Sequence edits in a nanobody designed against an ArnR1-like winged helix-turn-helix protein

The target was an ArnR1-like winged helix-turn-helix domain-containing protein from Methanobrevibacter arboriphilus.

Target sequence: MDIKKDFHNEISFIKAGKYRSLIISDINDKFKTPTEISKSLKIPMRETSRALKELKDHDILEVLDETVKKGRLYKLTPKGFEILKILKNNKYF

Starting nanobody, numbered sequentially along the chain: DVQLQASGGGSVQAGGSLRLSCVASQNILDIRYMGWYRQVPGSQRERVALIDDSDTRYAGSVEGRFTISRDNAKNSIYLQMNNLKPEDSAVYYCRARLGGYYWGQGTQVTVSS

All structures and all effects of sequence changes were inferred from computational predictions, and none was measured.

Round 1. The edit D53R reversed a charge in the binder's CDR2, where Asp53 had no steady contact with the target. Taken on its own, it appeared to favor predicted binding. Arg53 made no steady contact either, so the contacts did not explain the gain. The variant became the working design.

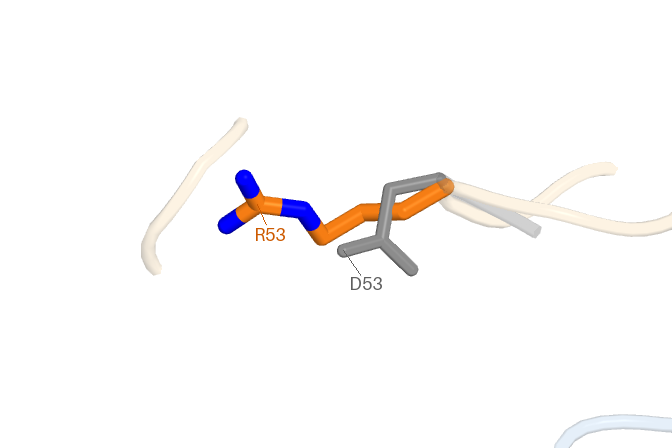
The D53R site, with the old side chain in gray and the new in orange; target residues, blue in close-ups, are too distant to be drawn here. Only one of the repeated predictions is pictured each time, with dashes for its possible hydrogen bonds; only those that persist from model to model count as bonds in the text.

Round 2. R32N altered CDR1, where Arg32 formed a salt bridge with the target's Glu62, hydrogen-bonded to the backbone of Leu76 and rested against Pro78. With this edit, the predicted association seemed to deteriorate. Asn32 kept only the backbone bond, and the binder's Arg95 lost its salt bridge to the target's Asp65. In this setting the shorter side chain apparently gained nothing to offset those losses, and Arg32 was retained.

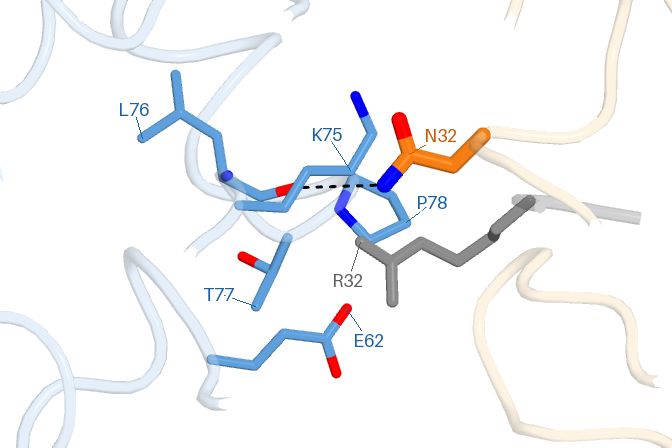
R32N beside the target's Glu62, Lys75, Leu76, Thr77 and Pro78.

Round 3. R97T replaced the CDR3 arginine that also paired with the target's Glu62. Predicted affinity fell. Thr97 had no steady contact, and the binder's Leu50 parted from the target's Leu64. A short, neutral side chain probably could not substitute for arginine's reach and charged head group. The edit was dropped.

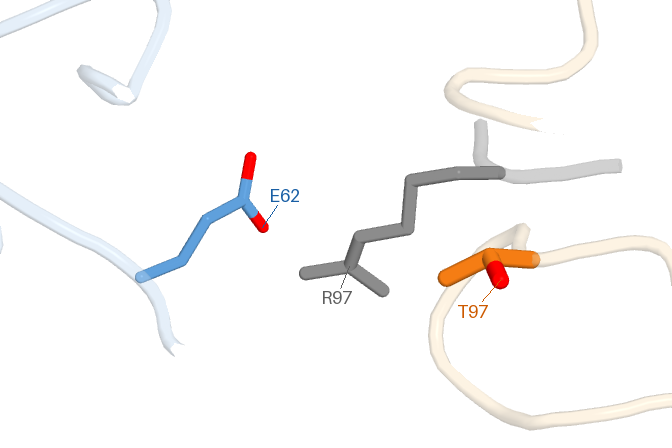
R97T and the target's Glu62.

Round 4. L50M changed a CDR2 leucine that lay against the target's Phe31 and Leu64. By itself, the edit appeared to strongly disfavor predicted binding. The complex could not be modelled with confidence, so no new contacts could be assigned. Methionine is also nonpolar, which suggested that this patch needed leucine's compact, branched shape as well as its hydrophobicity. Leu50 stayed.

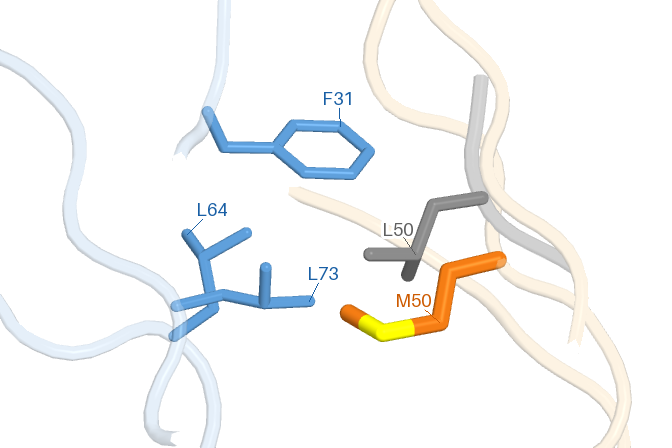
L50M with the target's Phe31, Leu64 and Leu73.

Round 5. R32F put an aromatic ring in place of the arginine that engaged the target's Glu62, Leu76 and Pro78. The modelled association seemed to hold. Phe32 gave up the polar bonds and settled against Lys75, Thr77, Pro78 and Phe81. The binder's Tyr33 gained a hydrogen bond to Glu62 and its Arg97 reached Pro78, while its Tyr37 and Arg95 both let go of Asp65. The new contacts seemingly balanced the lost ones, and the working design was unchanged.

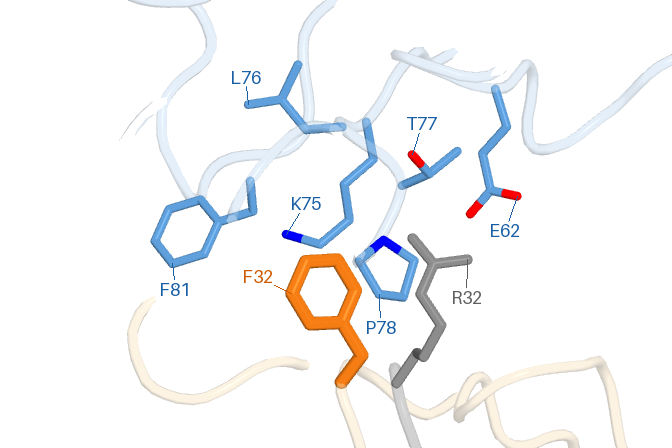
R32F among the target's Glu62, Lys75, Leu76, Thr77, Pro78 and Phe81.

Round 6. D52S removed a CDR2 carboxylate; Asp52 had touched the target's Phe31 and formed a salt bridge with Lys75. Predicted affinity rose. Ser52 kept the Phe31 contact and gave up the salt bridge, so no added contact accounted for the result. Possibly the ion pair had not repaid the cost of holding a negative charge between an aromatic ring and the target's acidic Asp29. The working design now carried D53R+D52S.

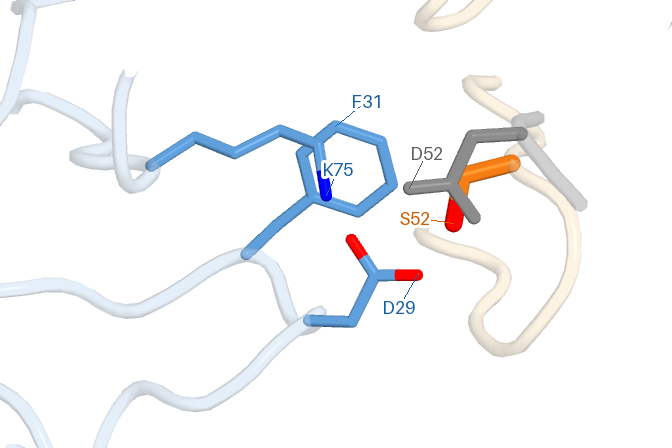
D52S with the target's Asp29, Phe31 and Lys75.

Round 7. R32K kept the positive charge of the arginine that contacted the target's Glu62, Leu76 and Pro78. Considered alone, it appeared to disfavor predicted binding sharply. Lys32 retained only the contact with Pro78. Its flexible chain and single amino group apparently supplied neither the polar bonds of arginine nor the broad packing of phenylalanine. The edit was discarded.

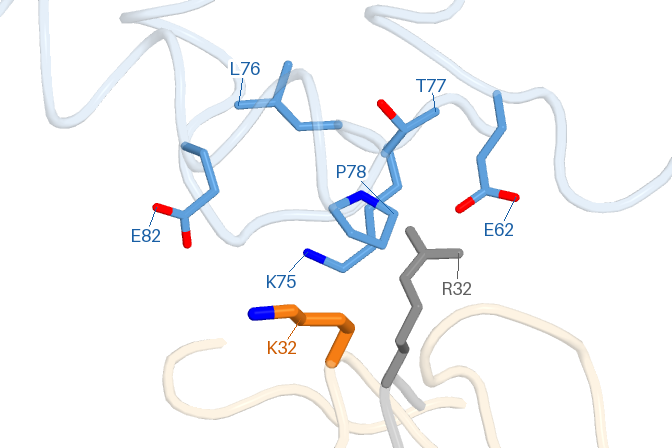
R32K near the target's Glu62, Lys75, Leu76, Thr77, Pro78 and Glu82.

Round 8. L50H introduced an imidazole where the binder's leucine met the target's Phe31 and Leu64. With it, the predicted association seemed to deteriorate severely. No reliable binding arrangement emerged. A flat, polar ring was presumably a poor match for these nonpolar neighbors, and together with the methionine result it pointed to a tight shape requirement. Leucine was kept.

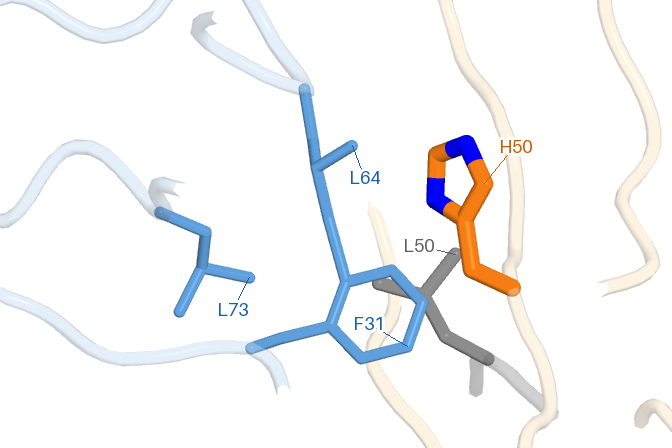
L50H beside the target's Phe31, Leu64 and Leu73.

Round 9. D55L replaced a CDR2 aspartate that lay against the target's Lys30 and Phe31 and hydrogen-bonded to the Phe31 backbone. Predicted affinity dropped steeply. The variant had no dependable placement on the target. Leucine is close to aspartate in size but has no side-chain hydrogen-bonding group, so the loss of a polar anchor on this target loop was a plausible cause. Asp55 remained.

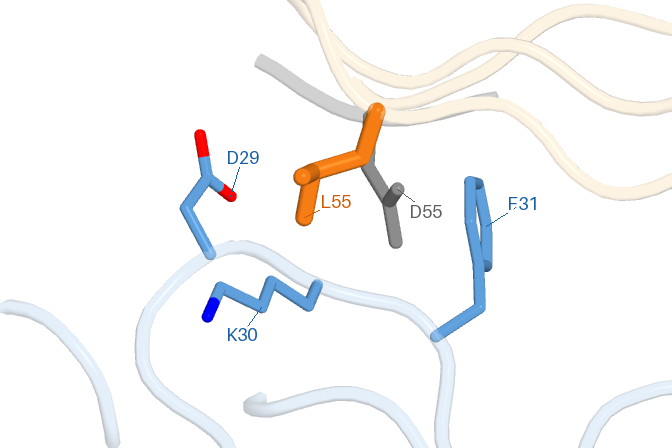
D55L laid onto the earlier design's pose, with the target's Asp29, Lys30 and Phe31.

Round 10. I51F enlarged a CDR2 residue that only grazed the target's Phe31. In isolation, it appeared to disfavor predicted binding. Phe51 was equally marginal to the interface, and the binder's Arg95 gained a hydrogen bond to the backbone of the target's Leu64. These contacts did not explain the decline. This position usually faces the nanobody's core, where extra bulk may have disturbed CDR2. The edit was not kept.

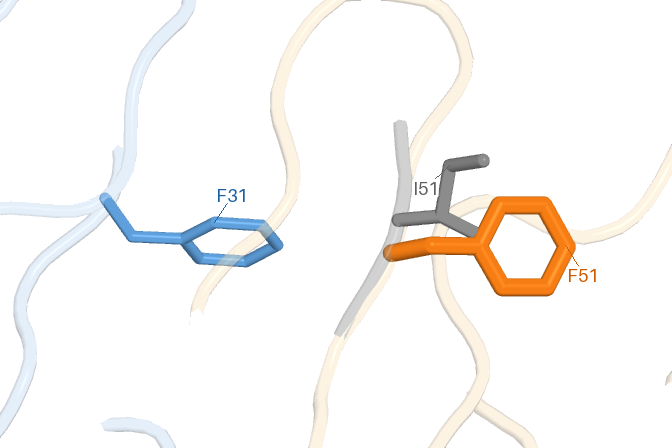
I51F and the target's Phe31.

Round 11. R57V shortened a CDR2 arginine that hydrogen-bonded to the backbone of the target's Phe31, lay against Phe31 and Leu73, and formed a salt bridge with Glu36. The predicted association seemed to hold. Val57 touched only Phe31, and the binder's Leu50 lost contact with Leu64. The arginine's polar bonds thus seemed to add little overall, perhaps because water competed for them. Arg57 stayed in the working design.

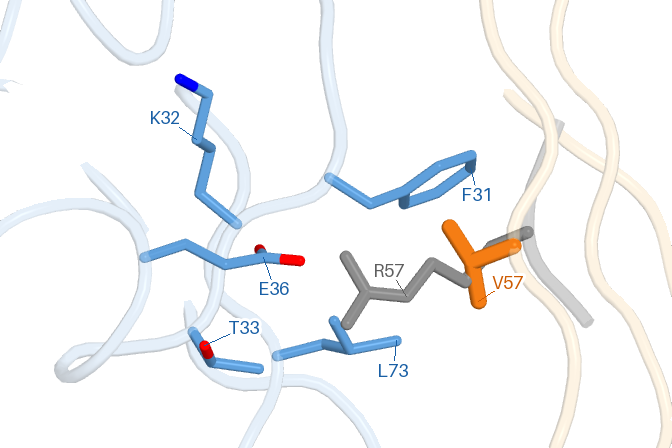
R57V with the target's Phe31, Lys32, Thr33, Glu36 and Leu73.

Round 12. R32P placed a proline in CDR1, replacing the arginine that reached the target's Glu62, Leu76 and Pro78. Predicted affinity went down. Pro32 lost those contacts and merely brushed Lys75. Its small ring offered no hydrogen-bond donor and little packing surface, and it may also have constrained the loop. The edit was set aside.

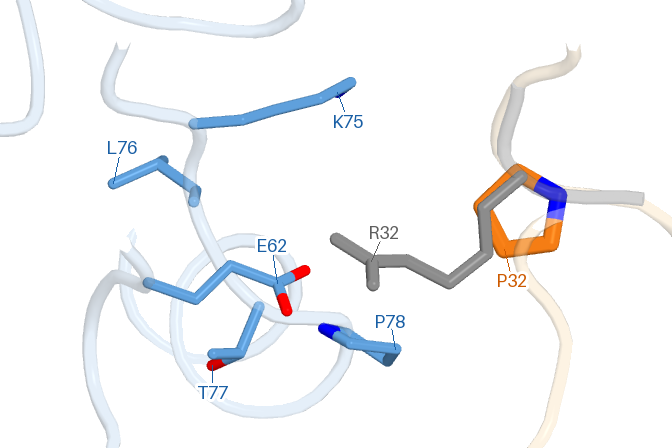
R32P near the target's Glu62, Lys75, Leu76, Thr77 and Pro78.

Round 13. R32N was made again, now in the design carrying Ser52, where Arg32 still contacted the target's Glu62, Leu76 and Pro78. As a single edit, it appeared to favor predicted binding. Asn32 gave up Glu62, kept the Leu76 backbone bond and the Pro78 contact, and added a hydrogen bond to Lys75. The binder's Ser52 and Arg53 came up against the target's Asp29, with Arg53 forming a salt bridge, while a Ser54 hydrogen bond to Asp29 and the packing of Leu50 on Leu64 were lost. Only D52S distinguished this background from that of round 2, so removing Asp52 may have freed Lys75 to bond with the asparagine. The working design became D53R+D52S+R32N.

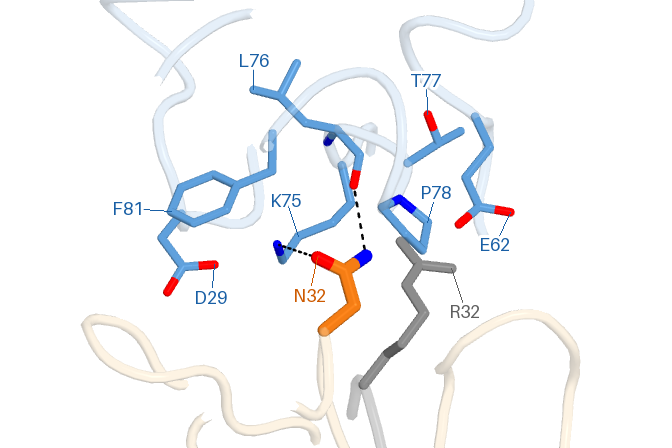
R32N with the target's Asp29, Glu62, Lys75, Leu76, Thr77, Pro78 and Phe81.

Round 14. Y33R replaced the CDR1 tyrosine that was nestled against the target's Phe31, Leu64 and Lys75. With this edit, the modelled association seemed to deteriorate greatly. The prediction did not settle on a trustworthy complex. The likely cause was the loss of an aromatic face from a largely nonpolar site, perhaps compounded by a positive charge near Lys75. Tyr33 was retained.

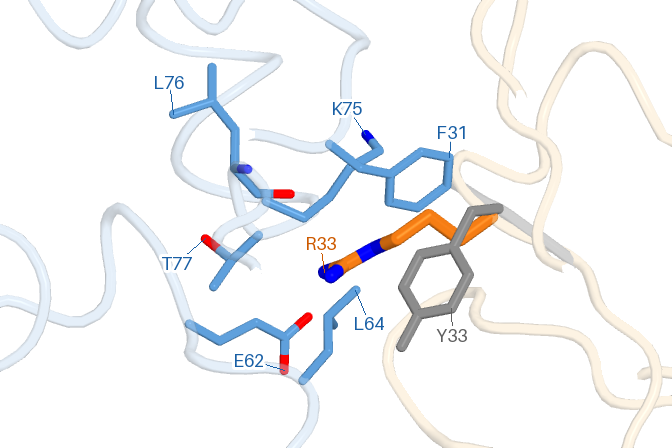
Y33R laid onto the earlier design's pose, with the target's Phe31, Glu62, Leu64, Lys75, Leu76 and Thr77.

Round 15. Y101K changed a CDR3 tyrosine that hydrogen-bonded to the target's Glu62. Predicted affinity was about level. Lys101 formed a salt bridge with the same glutamate, so one polar interaction had apparently been traded for another of similar worth. The working design kept its tyrosine.

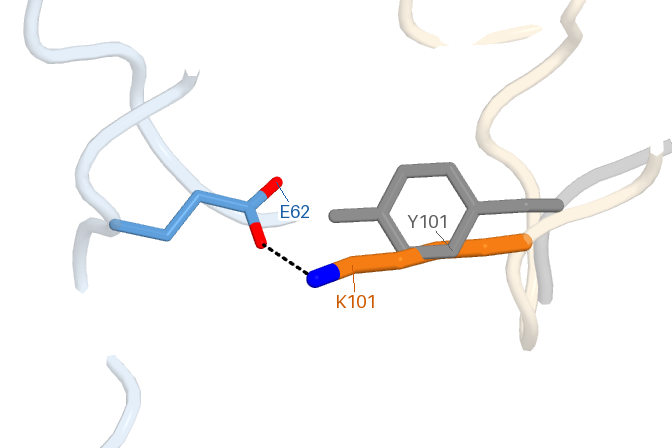
Y101K and the target's Glu62.

Round 16. R97K exchanged one basic residue for another in CDR3, where Arg97 paired with the target's Glu62 and by now also touched Pro78. On its own, it appeared to disfavor predicted binding strongly. Lys97 kept the salt bridge and lay against Glu62, but left Pro78. The binder's Ser52 and Arg53 lost their packing on Asp29, and Arg53 its salt bridge, while Tyr37 bonded to Asp65 and Leu50 regained Leu64. Arginine's longer reach and flat guanidinium group may have held the binder in a better orientation than charge alone could. Arg97 stayed.

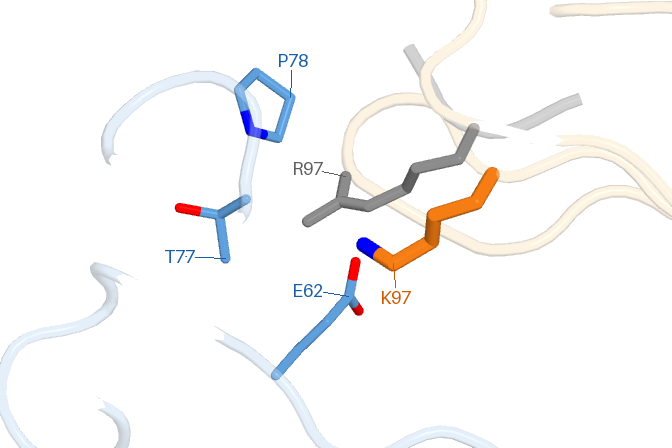
R97K with the target's Glu62, Thr77 and Pro78.

Round 17. Y33G removed the binder side chain that lay against the target's Phe31, Leu64 and Lys75. The predicted association seemed to deteriorate markedly. Gly33 scarcely reached Lys75, the binder's Asn32 left Pro78, and its Ser52 no longer rested on Asp29. New contacts from the binder's Tyr37 to Asp65 and from Arg95 to the Leu64 backbone apparently could not compensate for the missing ring. The edit was dropped.

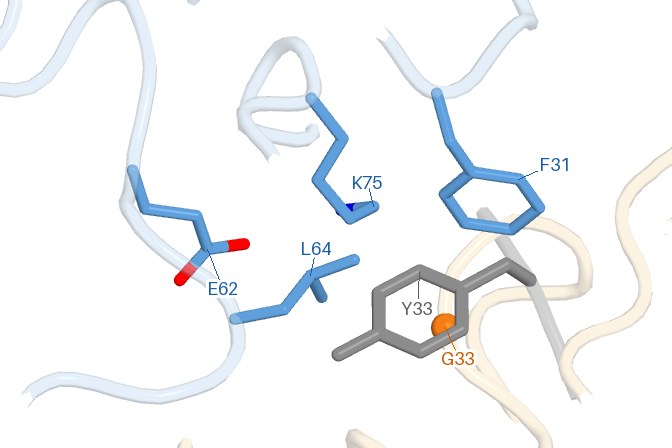
Y33G near the target's Phe31, Glu62, Leu64 and Lys75.

Round 18. Y33E put an acid in place of the same tyrosine, next to the target's Phe31, Leu64 and Lys75. Predicted affinity fell a long way. Glu33 touched Phe31 and Lys75, but lost Leu64 and formed no salt bridge with the lysine. Since a base, an acid and glycine had all fared poorly here, the broad, uncharged ring was probably what the site required. The edit was not adopted.

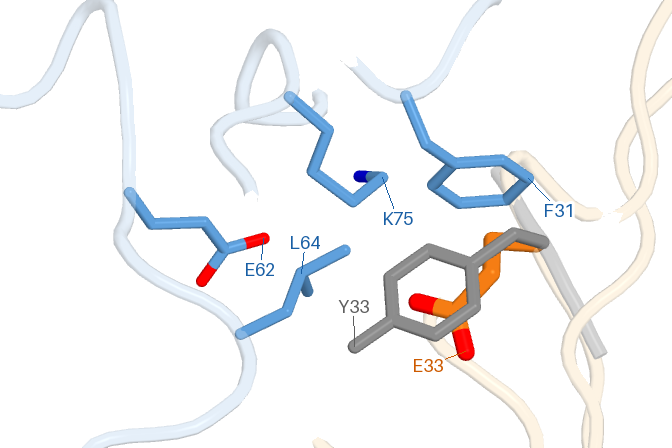
Y33E with the target's Phe31, Glu62, Leu64 and Lys75.

The best design overall was that of round 13, carrying R32N+D52S+D53R. Its interface was modelled with confidence, and it was predicted to bind far better than the starting nanobody.

Final sequence: DVQLQASGGGSVQAGGSLRLSCVASQNILDINYMGWYRQVPGSQRERVALISRSDTRYAGSVEGRFTISRDNAKNSIYLQMNNLKPEDSAVYYCRARLGGYYWGQGTQVTVSS

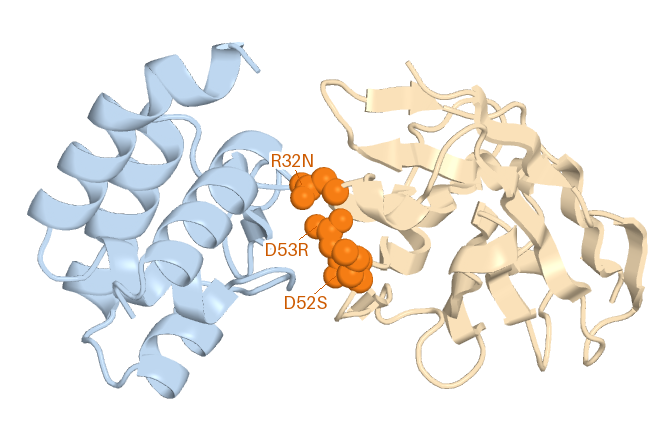
The whole final complex, with the target in pale blue, the binder in pale orange and the side chains that differ from the start as orange spheres.

The predictions favored a binder that covered the target's Phe31, Leu64 and Lys75 with the aromatic ring of Tyr33, supported by the branched Leu50 against Phe31. They also favored a polar Asp55 bonded to the Phe31 backbone, and arginine specifically at binder position 97, spanning Glu62 and Pro78. Near the target's Asp29, they preferred a small, neutral Ser52 and a basic Arg53 to the original aspartates. With Ser52 present, the preferred residue at binder position 32 was asparagine, whose amide could bond to both Lys75 and the Leu76 backbone.

There was more latitude at binder positions 57 and 101, where valine and lysine, respectively, made little predicted difference. The binder's Arg47, paired with Asp65, and Ser54, bonded to the Asp29 backbone, also contacted the target but were never varied.

The predictions argued against charge or glycine at binder position 33, methionine or histidine at 50, phenylalanine at 51, leucine at 55, lysine or proline at 32, and lysine or threonine at 97. Overall, they favored close shape matching and well-placed hydrogen bonds over simply conserving charge or accumulating salt bridges.